Interviewer: The target is an AlpA family phage regulatory protein from Pseudomonadota: MPFHLPPPTNLDTLPNGCLIPVRDVARYTGIAIPTIWRWSASGRFPRAIRIGSRCTRWRIHEVRAWISDPTGWGTPHATEDSQ

The starting binder is an antibody Fv, numbered sequentially along each chain: VH: QVQLQQSDAELVKPGASVKISCKASGYTFTDYGLHWVKQKPEQGLEWIGYIHPSKGSIKYNEKFKGKATLTADKSSSTAYMQLNSLTSEDSAVYFCKMSIYGYWGQGTTLTVSS VL: DIVMTQSQKFMSTSLGNRVSVTCKASQNIEILLAWFQQKPGQSPKTLIYSASIRASGVPDRFTGSGSGTDFTLTINNVQSEDLAEYFCQQYNSAPYTFGGGTKLEIK

Computed backbone of the complex, before any changes:
Amino acid sequence: MPFHLPPPTNLDTLPNGCLIPVRDVARYTGIAIPTIWRWSASGRFPRAIRIGSRCTRWRIHEVRAWISDPTGWGTPHATEDSQ
Amino acid sequence: QVQLQQSDAELVKPGASVKISCKASGYTFTDYGLHWVKQKPEQGLEWIGYIHPSKGSIKYNEKFKGKATLTADKSSSTAYMQLNSLTSEDSAVYFCKMSIYGYWGQGTTLTVSS
Amino acid sequence: DIVMTQSQKFMSTSLGNRVSVTCKASQNIEILLAWFQQKPGQSPKTLIYSASIRASGVPDRFTGSGSGTDFTLTINNVQSEDLAEYFCQQYNSAPYTFGGGTKLEIK
């Protein structure tokens, strides 16, 4: 079992391929909805995925990765950015 | 079961260097940043820095740049911290820990004595 | 650097009581705050992350609250095993600084 902090109800059972809306991201992470938008835009949190014109979701596997190691999120890979 | 096993206590002379190890088991070593923390009696806890084994990224508290060098060996799931030019101010217990708020190692006591 | 202040260095309470440990950040850290428990002679143990979310295995009598600059760890129904030192740590921006600690004694 990888290290995980206690999760919100029922979201733990979702497959890694699932996309979740902002309110479920907030439940899962404890982050307020306005902060989720701000941090997604600034690179401190996983990027939102636009599905259609008005549908925005997050990849749950990225949200789980962020929960597990938030200070490591968005850390640039050494030299890989220059290629 | 996550475990971070640190190397044994060290007694060293001023001016020497020491390399503290932190061997991880029970999780995927390359998935998480590994942090180092200094604890002195009456001075509390200080964050030294972190290394992310797969991303290769390293970040230091400016206070410890030049003092500490962080490395990781992915094949052995072991992180290392080297402390250089030791003085009595470096005497402390040093912890490694998985992620910023994850599991902690048992600590390694460093005593620098003339 | 962000200074984390725990204004009470010592607190004393009785079994079954409620106690609150406070932590104040010198600037806005959102909810990026963790609480740790360190019992005598042991390594720290994570209690709370994201200001209010309990780590796995932590009893629900431990609760965290606050955001921005003012944070509280509340221990309800204090038990004898809660004899420990409690630290906050911010992880909003490096260096990820700790509070000075609060020692809880059970009388």
């Amino acid at each position: 079992m990888p290290f995980h902090l206690p999760p919100p109800t029922n979201l733990d059972t979702l497959p890694n391929g699932c996309l979740i809306p902002v309110r479920d991201v907030a439940r899962y992470t404890g982050i307020a909805i306005p902060t989720i938008w701000r941090w997604s835009a600034s690179g401190r949190f996983p990027r939102a995925i636009r599905i259609g014109s008005r549908c925005t979701r997050w990849r749950i596997h990225e949200v789980r990765a962020w929960i597990s190691d938030p200070t490591g999120w968005g850390t640039p890979h050494a030299t890989e950015d220059s290629q | 079961q996550v475990q971070l096993q640190q190397s044994d206590a060290e007694l060293v002379k001023p001016g020497a260097s020491v390399k503290i190890s932190c061997k991880a088991s029970g999780y995927t070593f390359t998935d998480y940043g590994l942090h180092w923390v200094k604890q002195k009696p009456e001075q509390g806890l200080e964050w030294i820095g972190y290394i992310h084994p797969s991303k290769g990224s390293i970040k230091y508290n400016e206070k410890f740049k030049g003092k500490a060098t962080l490395t990781a060996d992915k094949s052995s799931s072991t992180a290392y911290m080297q402390l250089n030019s030791l003085t009595s101010e470096d005497s402390a217990v040093y912890f490694c820990k998985m992620s910023i708020y994850g599991y902690w190692g048992q600590g390694t006591t460093l005593t620098v004595s003339s | 650097d962000i200074v984390m202040t725990q204004s009470q260095k010592f607190m004393s309470t009785s079994l079954g009581n409620r106690v609150s440990v406070t932590c104040k950040a010198s600037q806005n850290i959102e909810i990026l705050l963790a609480w740790f428990q360190q019992k005598p002679g042991q390594s720290p143990k994570t209690l709370i992350y994201s200001a209010s979310i309990r780590a796995s295995g932590v009893p629900d009598r431990f609760t965290g609250s606050g955001s921005g600059t003012d944070f509280t760890l509340t221990i309800n129904n204090v038990q004898s095993e809660d004899l420990a030192e409690y630290f906050c740590q911010q992880y909003n921006s490096a260096p990820y600084t700790f509070g000075g600690g609060t020692k809880l004694e059970i009388k």

How does it sit?

Designer: The heavy-chain loops meet target I67 through G72, with heavy-chain I100 against target P70 and T71. The light-chain loops reach target I31, R38, W39 and R44. Every structure and binding effect here is computed, not measured.

Interviewer: Should I prioritize heavy-chain G26S?

Designer: No particular reason; predicted binding is about unchanged. Neither residue holds a steady target contact in CDR-H1. The pose shifts and heavy-chain K59 gains a hydrogen bond to target T71's backbone, without evident benefit.

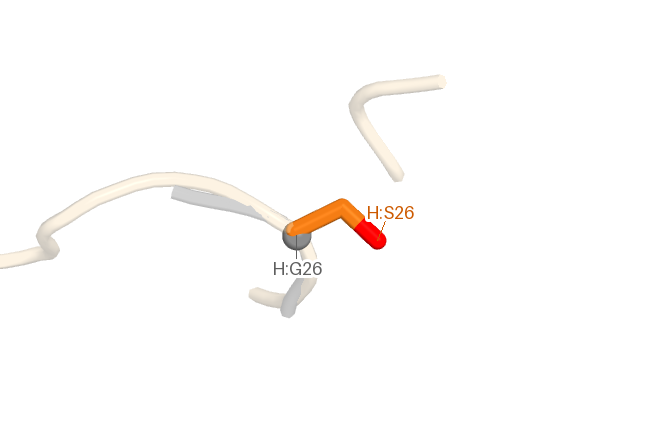
Heavy-chain G26S has no target residue near enough to draw; close-ups show old side chains gray, new ones orange and target residues blue. Only one of the repeated predictions is pictured each time, with dashes for its possible hydrogen bonds; a bond that most other predictions lack is treated as absent in the text.

Interviewer: Does heavy-chain S57T reduce affinity?

Designer: No, predicted affinity stays much the same. This CDR-H2 serine only grazes target T75, and threonine makes no lasting contact, so little is at stake.

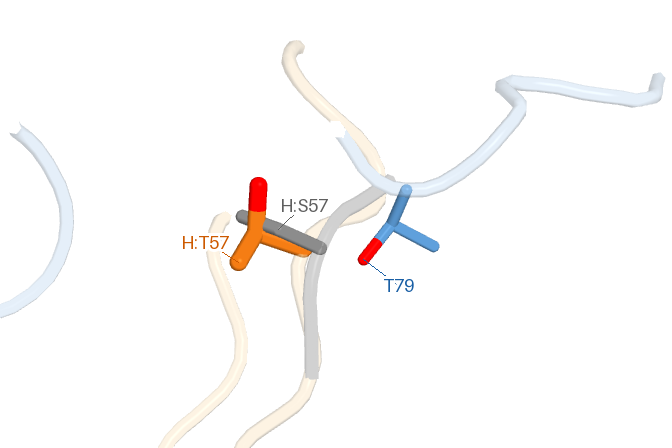
Heavy-chain S57T with target T79.

Interviewer: Is heavy-chain G26P a gain or a loss?

Designer: A wash, as modelled. Proline restricts the backbone, but like glycine it makes no steady target contact. The starting sequence remains the working design.

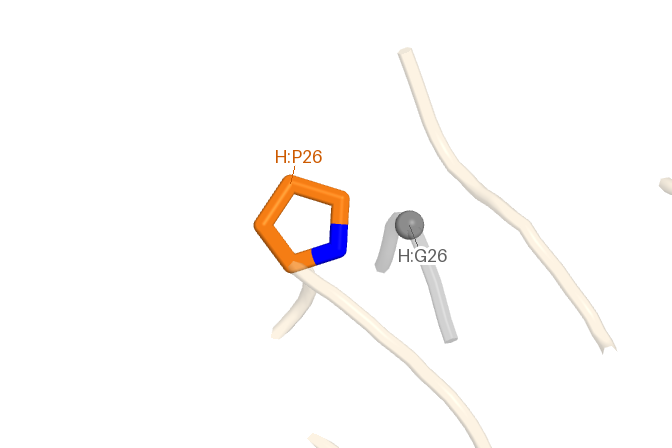
Heavy-chain G26P, with no target residue near enough to draw.

Interviewer: Claim: heavy-chain Y32K and the working design bind about equally. True or false?

Designer: False; the variant is predicted to bind better and becomes the working design. The CDR-H1 tyrosine rests on target S68, whereas lysine lies against D69, where its positive charge may suit the acidic side chain. Heavy-chain K55 also picks up target T75.

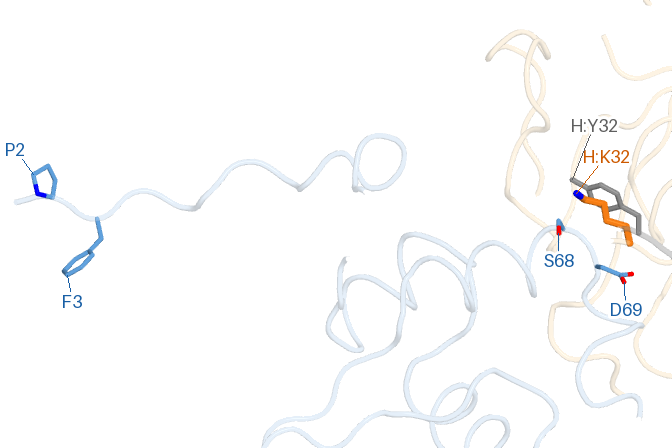
Heavy-chain Y32K with target P2, F3, S68 and D69.

Interviewer: Should I prioritize heavy-chain I100L?

Designer: No; predicted binding falls. Isoleucine in CDR-H3 fits against target P70 and T71, while the leucine variant cannot be placed reliably. Both are hydrophobic, so shape may be the difference.

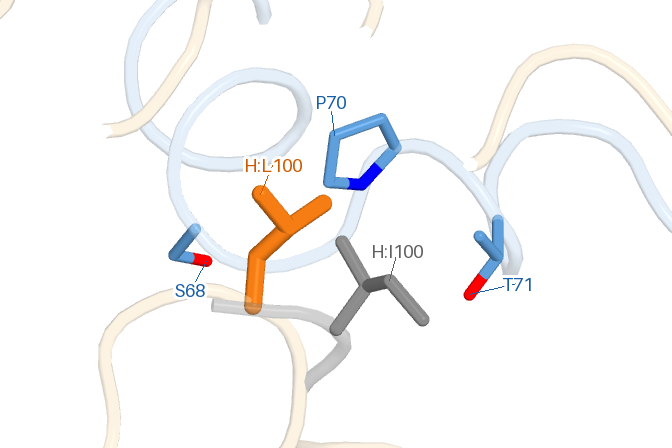
Heavy-chain I100L with target S68, P70 and T71.

Interviewer: Does heavy-chain I100F with light-chain E30M and Y96S reduce affinity?

Designer: Yes, sharply, in the prediction. The original residues supply packing on target P70, T71 and W39, plus a salt bridge to R38. The variant has no dependable pose, and I can't apportion the blame.

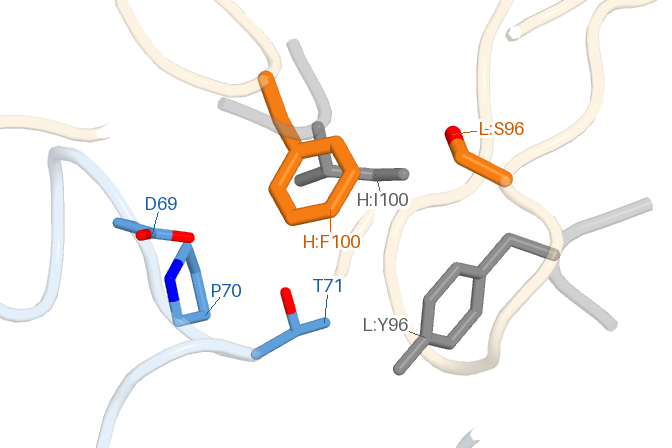
Heavy-chain I100F and light-chain Y96S with target D69, P70 and T71.

Interviewer: Is light-chain E30L a gain or a loss?

Designer: A large predicted loss. This CDR-L1 glutamate pairs with target R38 and leans on W39. Leucine can form neither salt bridges nor side-chain hydrogen bonds, which may explain why no convincing pose emerges.

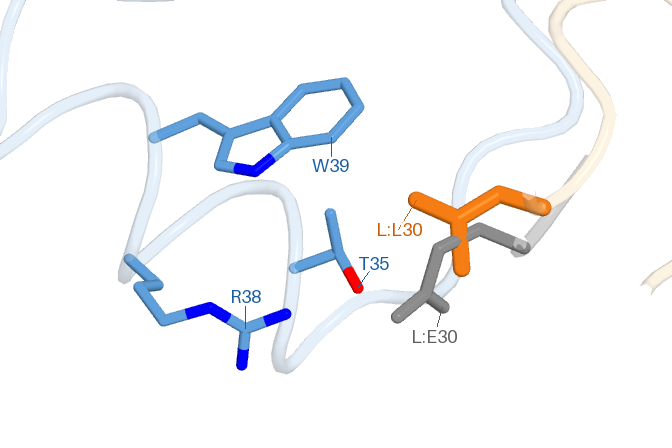
Light-chain E30L with target T35, R38 and W39.

Interviewer: Claim: heavy-chain G56N with light-chain I53L and Y96F binds about as well as the working design.

Designer: True, as computed, so the working design stands. Heavy-chain 56 and light-chain 53 only skim the target before and after. Phenylalanine meets target T71 as tyrosine does, suggesting the ring suffices here.

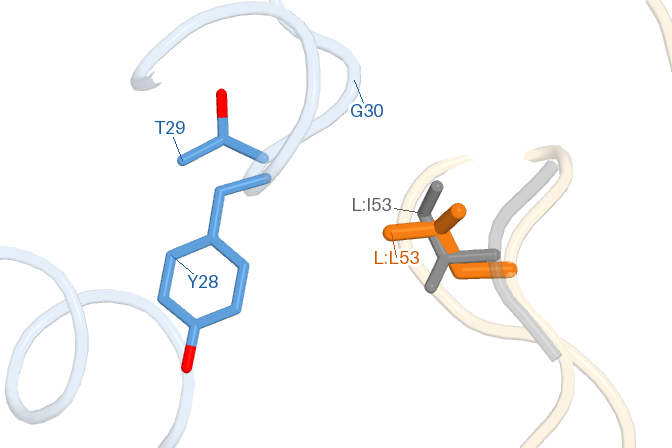
Light-chain I53L with target Y28, T29 and G30.

Interviewer: Should I prioritize light-chain L32V?

Designer: No; expect weaker binding. Leucine in CDR-L1 spans target W39 and W66, but the shorter valine reaches only W39, probably leaving that aromatic surface less well covered. Heavy-chain K55 also loses target T75.

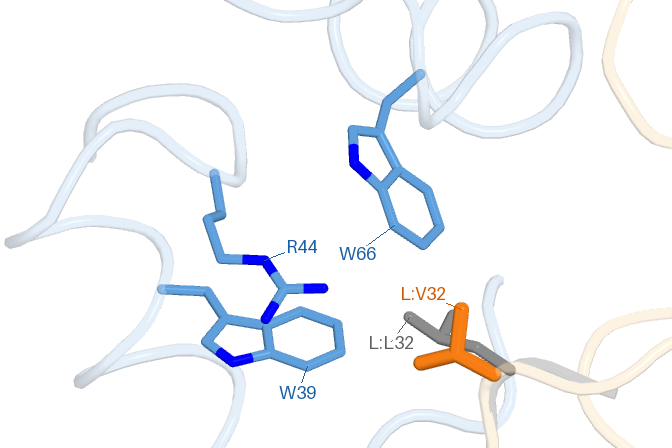
Light-chain L32V with target W39, R44 and W66.

Interviewer: Does light-chain I31L reduce affinity?

Designer: Yes, predicted affinity drops. The binder's isoleucine nestles against the target's own I31, while leucine merely brushes target G30 through A32. Moving the branch point seems to loosen the fit, and heavy-chain K55 again loses target T75.

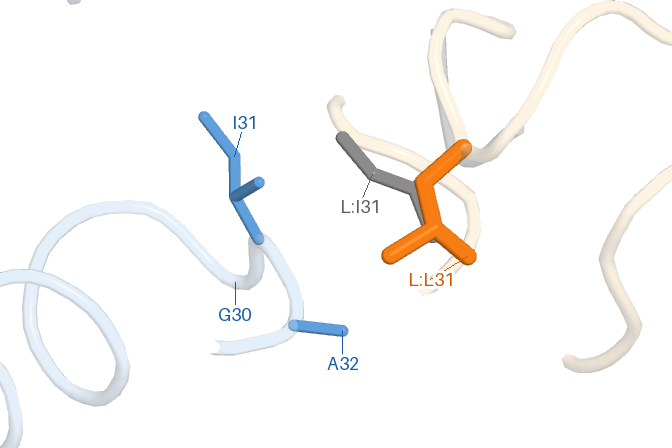
Light-chain I31L with target G30, I31 and A32.

Interviewer: Is light-chain E30M alone a gain or a loss?

Designer: A predicted loss. Methionine keeps target W39 but gives up the R38 salt bridge. Light-chain L32 also loses target W66, and light-chain N92 a hydrogen bond to target R44. As with leucine, a nonpolar side chain seems inadequate here.

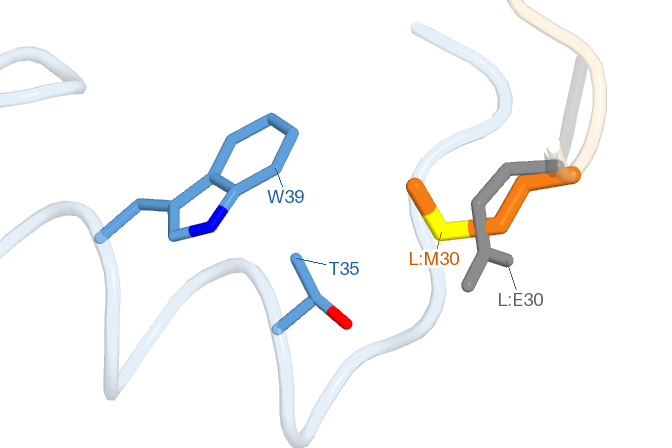
Light-chain E30M with target T35 and W39.

Interviewer: Claim: heavy-chain S99G with light-chain E30Q and N92F binds about as well as the working design.

Designer: False; it is predicted to bind better, and all three mutations carry forward. The pose shifts. Glutamine trades the salt bridge for hydrogen bonds to target T35 and the A32 backbone, and touches I31. Phenylalanine in CDR-L3 covers target W39, keeping the backbone bond to R44 but losing asparagine's side-chain bond. Glycine gives up serine's bond to target S68's backbone, which heavy-chain K32 now engages. No mutation can be credited alone, but the salt bridge appears replaceable.

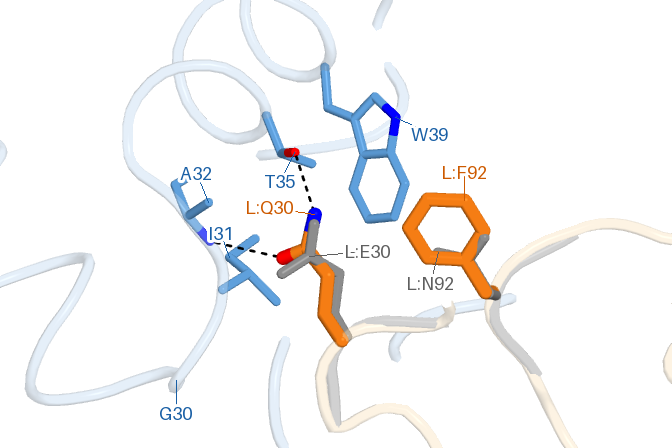
Light-chain E30Q and N92F with target G30, I31, A32, T35 and W39.

Interviewer: Should I prioritize heavy-chain Y101L?

Designer: No; modelled binding weakens. This CDR-H3 tyrosine hydrogen-bonds to target I67's backbone and lies against S68 and P70. Leucine retains only S68, so the hydroxyl and the ring's reach probably matter.

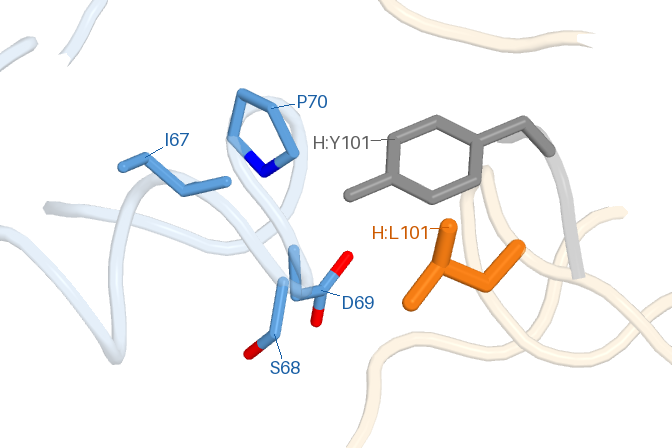
Heavy-chain Y101L with target I67, S68, D69 and P70.

Interviewer: Does heavy-chain S57I reduce affinity?

Designer: No, it raises predicted affinity and joins the working design. Serine now touches target P76; isoleucine instead settles on W73 and G74, plausibly burying more nonpolar surface. Heavy-chain Y50 gains a hydrogen bond to target D69 and packing against T71 and G72, though some other contacts lapse.

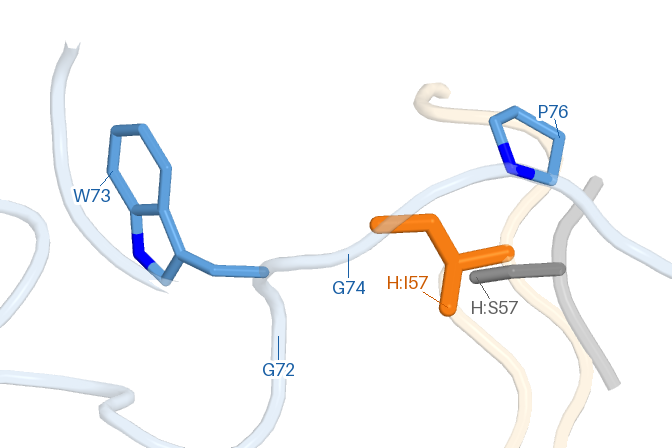
Heavy-chain S57I with target G72, W73, G74 and P76.

Interviewer: Is heavy-chain I100N a gain or a loss?

Designer: Neither, by prediction, so isoleucine stays. It now contacts target T71, while asparagine touches P70 and hydrogen-bonds to T71's side chain and backbone. Those bonds may offset the cost of burying a polar group.

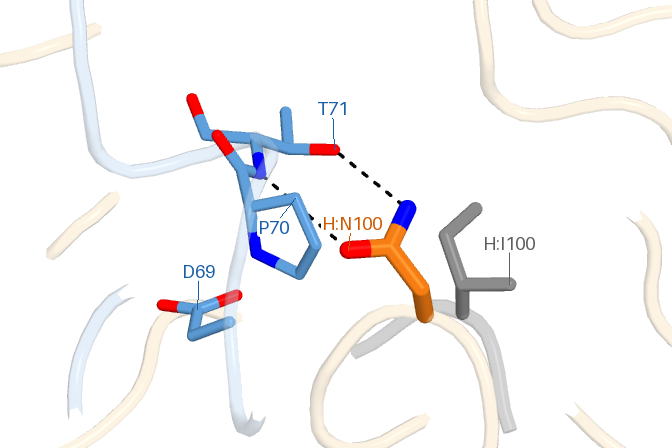
Heavy-chain I100N with target D69, P70 and T71.

Interviewer: Claim: heavy-chain I57R and the working design bind about equally.

Designer: False; the variant is expected to bind worse. Arginine forms a salt bridge with target E80 but abandons W73 and G74, and heavy-chain Y50 loses its bond to target D69. The charge pair apparently cannot repay those losses.

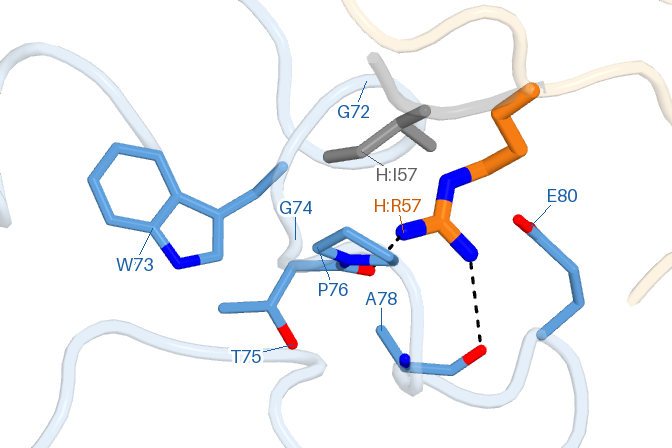
Heavy-chain I57R with target G72 through P76, A78 and E80.

Interviewer: Should I prioritize heavy-chain I57W and Y101H with light-chain L32P?

Designer: No; predicted binding falls steeply. Together they replace the residues meeting target W73, I67, W39 and W66, and no trustworthy pose results. Tryptophan's bulk, histidine's shorter reach or proline's rigidity could each contribute.

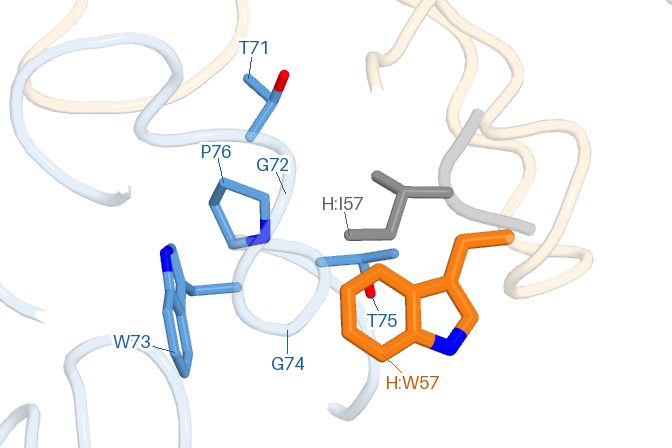
Heavy-chain I57W with target T71 through P76.

Interviewer: Does light-chain A94L reduce affinity?

Designer: No, computed affinity rises, and the mutation is kept. Alanine in CDR-L3 has no steady contact, and leucine only grazes target D81, which explains little. Light-chain Y96 gains a hydrogen bond to target T71, so the benefit may be indirect.

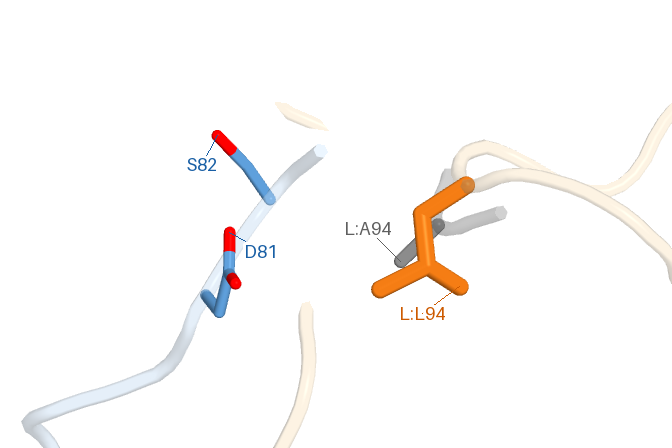
Light-chain A94L with target D81 and S82.

Interviewer: Which design is best overall?

Designer: That last variant, carrying heavy-chain Y32K, S57I and S99G with light-chain E30Q, N92F and A94L. It has a confidently modelled interface and is predicted to bind far better than the start: VH: QVQLQQSDAELVKPGASVKISCKASGYTFTDKGLHWVKQKPEQGLEWIGYIHPSKGIIKYNEKFKGKATLTADKSSSTAYMQLNSLTSEDSAVYFCKMGIYGYWGQGTTLTVSS VL: DIVMTQSQKFMSTSLGNRVSVTCKASQNIQILLAWFQQKPGQSPKTLIYSASIRASGVPDRFTGSGSGTDFTLTINNVQSEDLAEYFCQQYFSLPYTFGGGTKLEIK

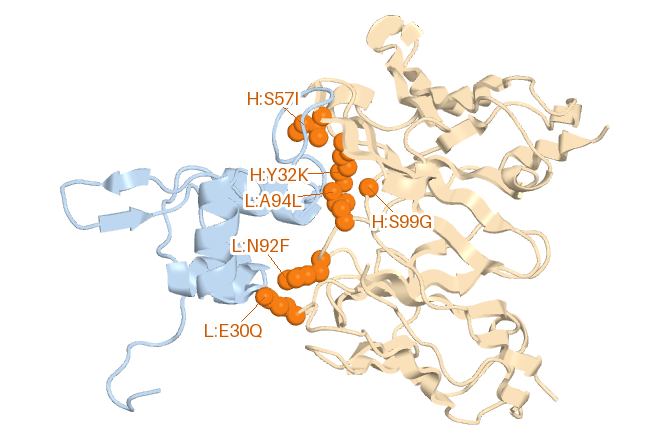
The final complex, target pale blue and binder pale orange, with side chains that differ from the start as orange spheres.

Interviewer: What does this target want from a binder?

Designer: Along target I67 through G74, the predictions favor hydrogen bonds combined with close packing: lysine at heavy-chain 32, tyrosine at 101 and isoleucine at 57, supported by Y50. Heavy-chain 100 accepts isoleucine or, in the later design, asparagine. Light-chain Y91 and Y96 cover target P70 and T71.

Around target I31, T35, W39 and W66, they favor isoleucine at light-chain 31, leucine at 32 and a polar residue at 30, with glutamine succeeding alongside light-chain F92 and heavy-chain G99. Leucine at light-chain 94 also helps.

They disfavor nonpolar residues at light-chain 30, a shorter side chain at light-chain 32, and trading heavy-chain 57's packing for a salt bridge. Even conservative swaps need care, since leucine is a poor substitute for isoleucine at both heavy-chain 100 and light-chain 31.